The target is holo-[acyl-carrier-protein] synthase from Campylobacter lari: MIGCDIVACSRIESIYNRHNTLFLDKFLSKQEQAYIKNTNTIAGFWAIKEAASKALGVGISKECSFFDIIIFKDNKNAPHIKFSTKVMKEFDIKSASVSVAHDGGFAIAVVAIEKN

The starting design is a 71-residue minibinder: MERIVKVNTFKELLEALEEALREKGIDGKRIVKRFEEELNKVARVKPGEILLYVNEDGFSFMADNVEVLKR

A model of the two together, with the target as the first chain:
Amino acid sequence: MIGCDIVACSRIESIYNRHNTLFLDKFLSKQEQAYIKNTNTIAGFWAIKEAASKALGVGISKECSFFDIIIFKDNKNAPHIKFSTKVMKEFDIKSASVSVAHDGGFAIAVVAIEKN
Amino acid sequence: MERIVKVNTFKELLEALEEALREKGIDGKRIVKRFEEELNKVARVKPGEILLYVNEDGFSFMADNVEVLKR
Repeated sequence: MIGCDIVACSRIESIYNRHNTLFLDKFLSKQEQAYIKNTNTIAGFWAIKEAASKALGVGISKECSFFDIIIFKDNKNAPHIKFSTKVMKEFDIKSASVSVAHDGGFAIAVVAIEKN
Repeated sequence: MERIVKVNTFKELLEALEEALREKGIDGKRIVKRFEEELNKVARVKPGEILLYVNEDGFSFMADNVEVLKR
């Protein structure tokens, strides 16, 4: 299964400029927020979580909330995702891969999920 | 307003995405090229039903016939 999301960075920047941490708290943990360097990071994280939820076939929903999708970075600053125990079990997830880029004013995320 | 575009190949997906970007006044060649590059790092989309979702704020797609590129 694969999901993708392409979101305008300017849209995310506008929302962040109006709501600041209230916006971030709606979809990112404090640990995830610590990775933020600029609004492009925020747009990238939004795109990753949207793409992951679509790769599961449900979108952001009761079955998979923003907080069921957990972004972390390795020691080379590359993004990775994992899922809550509930979502891992419910969707029989074996592994997930993510790729994210920023270009042309958009954040572009692709998530591929392998099931057992 | 969400619009759904159905295509059957990865090439058709890229063309539909570029057209959808153009409809919004965006020269999509750069974005589509970068999207293809990022997708190819994680998967290959094989021929089959592909749904491109076009909404006011962005684009997404779903495809079931996919080879996940893993070790």

The site is mostly β-sheet. The binder's fourth strand runs alongside the target strand carrying I2, C4 and I6, while its second helix lies across target S99, A101, I108 and V110. Target R11, K54 and D103 add charges nearby. The structures and all effects on binding come from a model, with nothing measured in the lab.

The first variant is E38H/D57N. Binder E38, in the second helix, hydrogen-bonds to target S99, and loop residue D57 forms a salt bridge with target R11. Predicted binding is weaker than for the start. H38 keeps its hydrogen bond, but N57 trades the salt bridge for a hydrogen bond, and binder R34 loses some packing. Either loss could contribute.

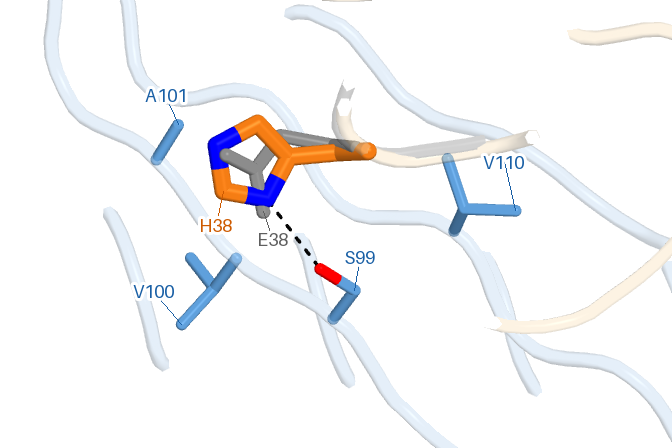
E38H near target S99 and A101, with the old side chain gray, the new one orange and target residues blue. Each close-up shows one of several predicted models, with close polar atoms joined by dashes; only those that persist from model to model count as bonds in the text.

R30W/E38K/F59V changes the partners of target D103, S99 and I6, respectively. The predicted effect is negative. The salt bridge from position 30 and the hydrogen bond from 38 disappear, and V59 holds target I6 only through its backbone, leaving several plausible causes.

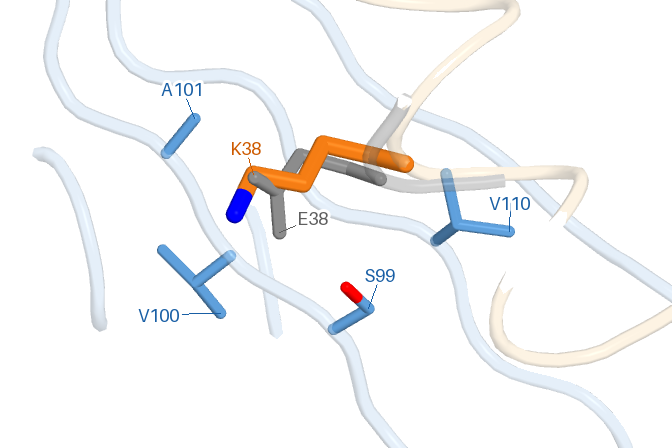
E38K beside target S99, V100 and A101.

I26V/E38R/A43G alters a loop contact with target F106, the S99 partner again, and an alanine grazing target I2 and A112. It is predicted to diminish binding. V26 and R38 preserve the old contacts, so these offer little explanation, though glycine may loosen the binder's second strand.

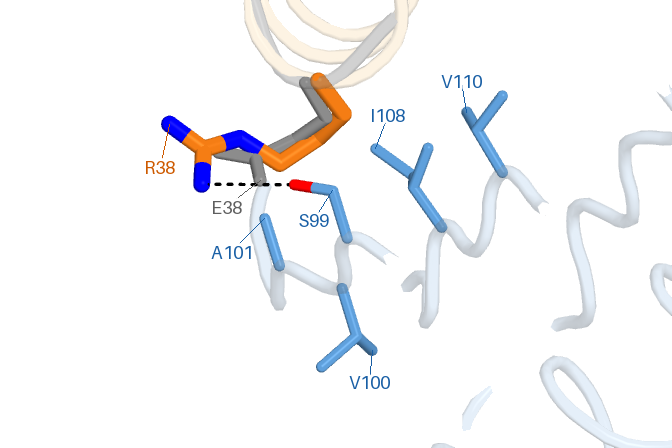
E38R with target S99, V100 and A101.

I31E/L39K changes the second helix, where I31 touches target F106 and L39 rests on target I2 and V110. Predicted binding weakens. E31 still reaches the aromatic ring, but K39 hardly meets its partners. Charges are probably costly against this nonpolar surface, where they must shed water.

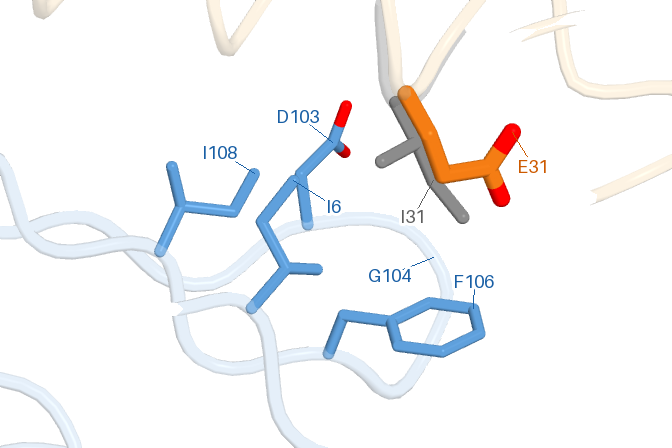
I31E near target D103 and F106.

K41Y/A43L replaces residues that only skim the target, at S99 and at I2 and A112. The predicted effect is negative. L43 settles against target I2, but binder L39 loses that contact and binder V42 loses packing too. The larger side chain may displace its neighbors.

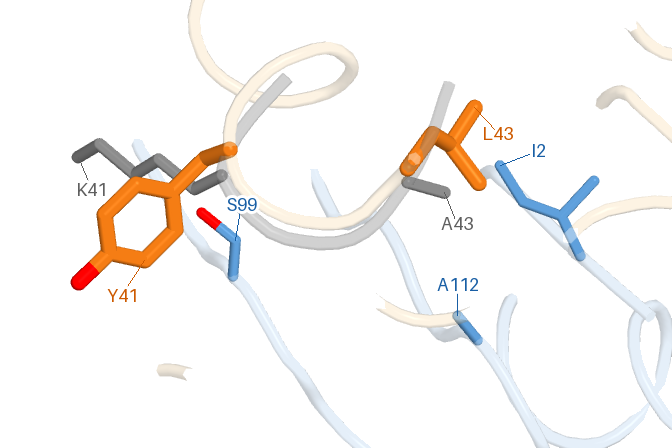
K41Y/A43L with target I2, S99 and A112.

F59Y/F61I changes the fourth strand, where F59 packs and backbone-bonds with target I6, and F61 covers target I2 and C4. Predicted binding is far stronger, making this the current lead. Y59 retains both interactions, while I61 gives up target I2 and gains a backbone hydrogen bond to C4. Branched at its β-carbon, isoleucine favors strands and may help the two pair, although neither change is tested alone.

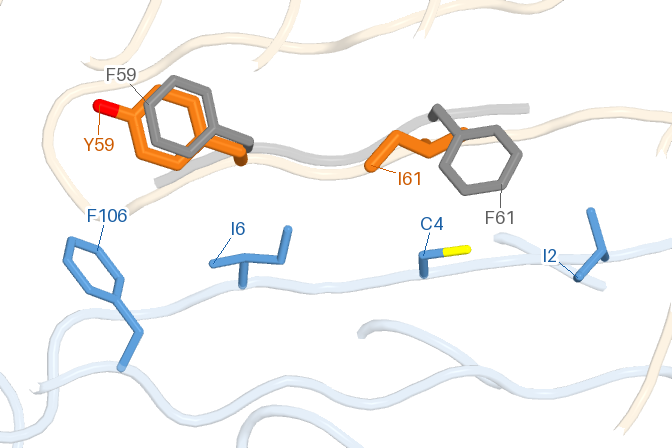
F59Y/F61I along target I2, C4 and I6.

On that lead comes K24R/R34K/A63T. Binder K24 has no lasting contact, R34 forms a salt bridge with target D103, and A63 backbone-bonds to target I2. The combination is predicted to diminish binding. T63 adds packing, but K34 loses the salt bridge despite keeping its charge, perhaps because lysine lacks arginine's reach.

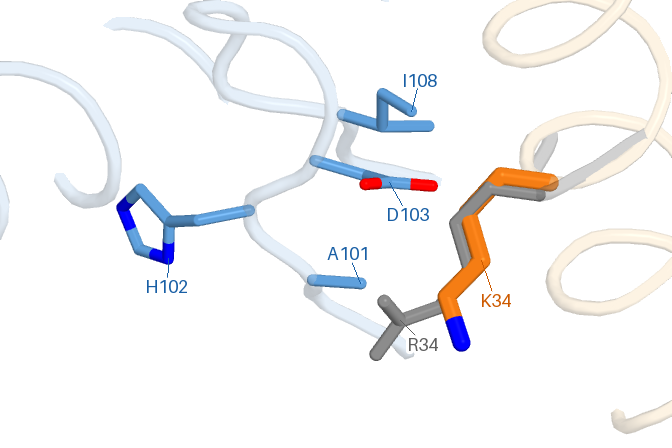
R34K beside target A101, D103 and I108.

In F35L/I61F/D64V, the old F35 spans target C4, I6, I108 and V110, I61 pairs with target C4, and D64 touches target M1. Predicted binding is weaker. L35 reaches only target I108, suggesting an underfilled hydrophobic patch. F61 keeps the backbone bond here, so that bond does not require isoleucine.

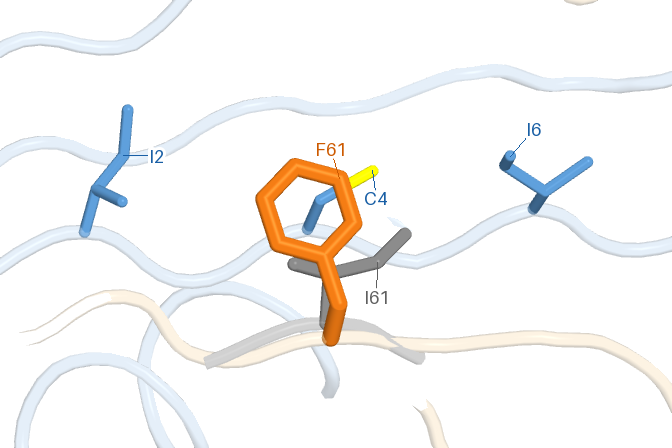
I61F with target I2, C4 and I6.

A43F/D57F replaces the alanine near target I2 and the aspartate paired with target R11. The predicted effect is strongly negative. Both rings find contacts, and binder E56 takes over the salt bridge, but binder F35, L39 and V66 each lose packing. Crowding is a plausible cause.

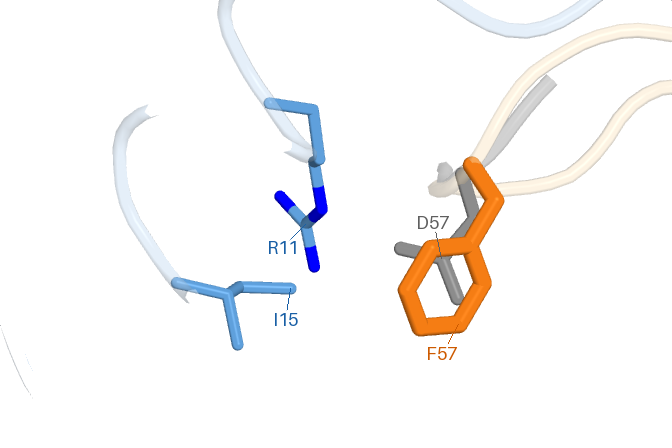
D57F beside target R11 and I15.

S60V/I61Q/V68I changes residues that hydrogen-bond to target D5, pair with target C4 and touch target A112, respectively. Predicted binding is much weaker. The backbone bond to C4 moves to binder V60, Q61 meets target K54, and binder Y59 loses its backbone bond to target I6. The strand appears to slip out of register.

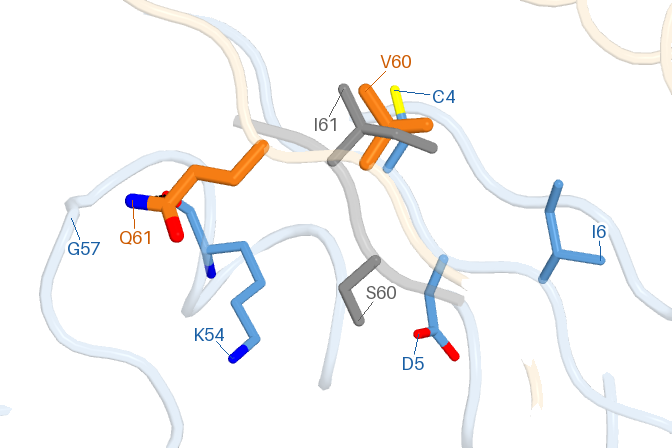
S60V/I61Q among target C4, D5, I6 and K54.

G58N/D64K replaces a glycine brushing target I6 and the loop contact with target M1. Predicted binding is essentially unchanged, and the current lead stays. N58 hydrogen-bonds to target D5 and touches V7, while K64 retains its partner. Extra contacts need not bring a net gain.

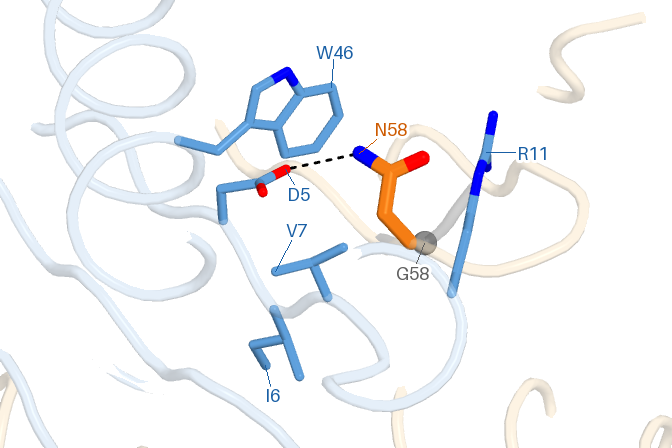
G58N near target D5, I6 and V7.

E38L/I61L puts leucines in place of the hydrogen-bond partners of target S99 and C4. It is predicted to diminish binding sharply. L38 packs more broadly but loses its hydrogen bond, and L61 exchanges pairing with target C4 for contact with I2. Added nonpolar contact seemingly cannot make up for those bonds.

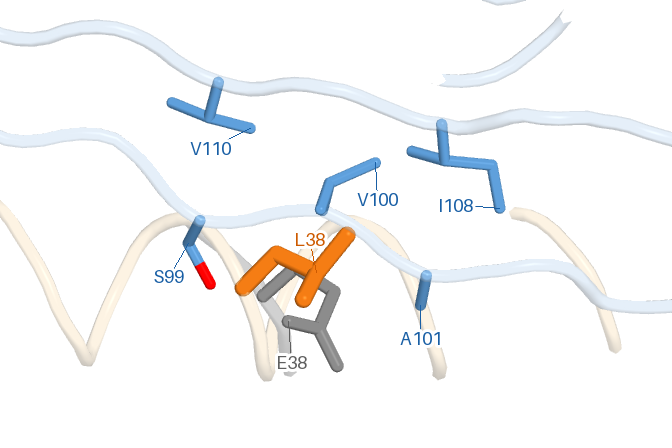
E38L over target S99, A101 and I108.

L39V/Y59F/R71Q shortens the residue on target I2 and V110, restores phenylalanine against target I6, and changes a terminus with no stable contact. It is predicted to boost binding and becomes the current lead. V39 touches only target V110, F59 preserves its interactions, and Q71 stays free. Binder E38 swaps a hydrogen bond to target S99 for more packing, so the helix may sit more snugly, though no single change can take credit.

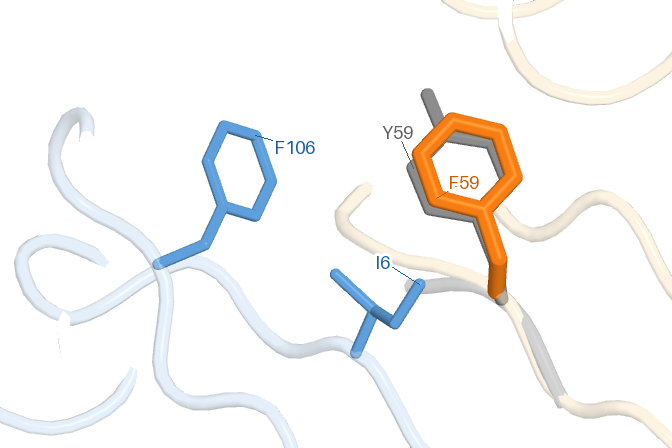
Y59F beside target I6 and F106.

From there, L17V/L21E/V45A alters first-helix leucines touching target I6 and F106, plus a valine at the fringe of target I2. Predicted binding is far weaker. The binder cannot be placed reliably, so there are no new contacts to interpret. Smaller or charged side chains might disrupt its core, its interface or both.

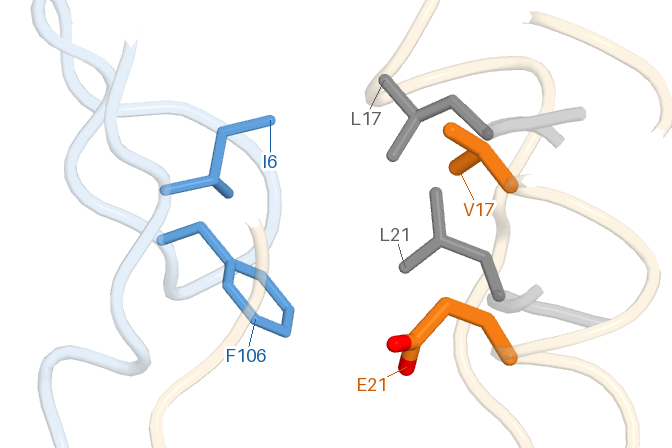
L17V/L21E with target I6 and F106.

D57N/I61V/M62Y changes the salt bridge to target R11, the partner of target C4, and a methionine against target K54 and G57. The predicted effect is about neutral, so the lead stands. N57 hydrogen-bonds to the arginine, β-branched V61 maintains strand pairing, and Y62 also reaches target A55. Each may be tolerated, or gains may offset losses.

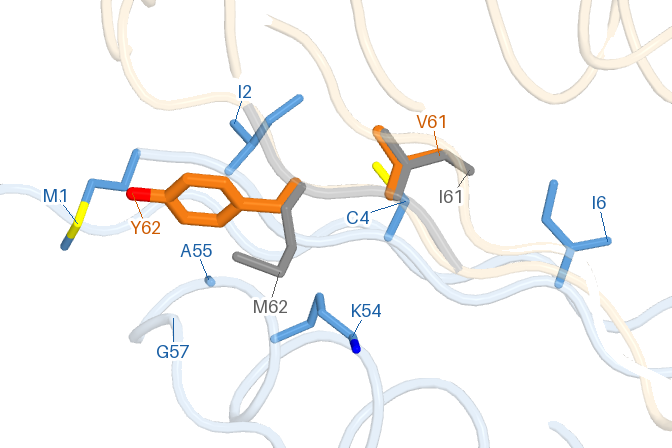
I61V/M62Y near target C4, K54, A55 and G57.

I31D/D57I swaps the chemistry of the residues facing target F106 and R11. The predicted effect is heavily negative. I57 gains a backbone bond to target A8 but forfeits its salt bridge. D31 sits near target D103, which loses its salt bridge to binder R34, so repulsion between the two acids probably contributes.

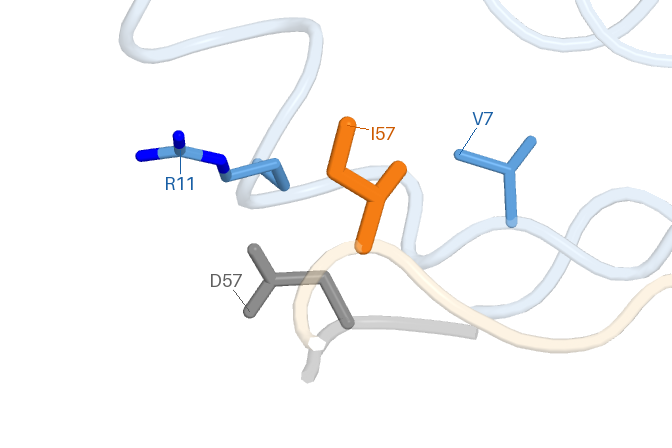
D57I beside target V7 and R11.

The best design overall carries L39V/F61I/R71Q relative to the start, with far stronger predicted binding and a confidently modelled interface: MERIVKVNTFKELLEALEEALREKGIDGKRIVKRFEEEVNKVARVKPGEILLYVNEDGFSIMADNVEVLKQ

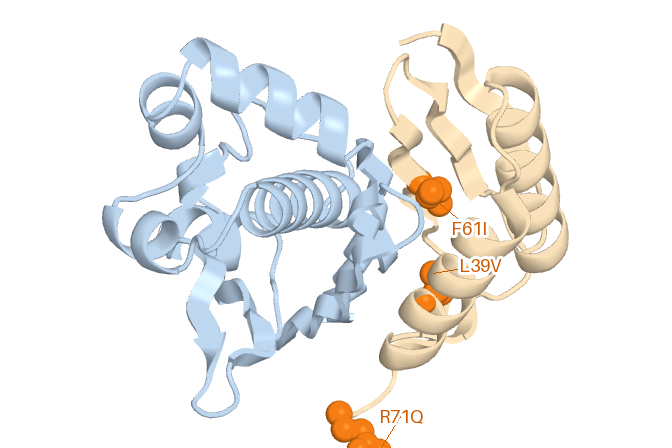
The final complex, with the target pale blue, the binder pale orange and side chains that differ from the start as orange spheres.

The predictions favor a binder that extends the target's sheet, with backbone bonds from positions 59, 61 and 63 to target I6, C4 and I2. The better designs have an aromatic residue at 59, serine at 60 facing target D5 and K54, and isoleucine or valine at 61.

They also favor nonpolar cover for the sheet's face: binder L17 and a large F35 on target I6, binder L21 and I31 on target F106, and compact valines at 39 and 42 on target V110. Around the rim, arginines at 30 and 34 suit target D103, glutamate at 38 suits target S99, and aspartate, or possibly asparagine, at 57 suits target R11.

Because the changes come in groups, these preferences are inferences. With that caution, the predictions argue against charges at binder positions 21, 31 and 39, bulk at 43, nonpolar residues at 57, and anything that pulls the paired strand out of register.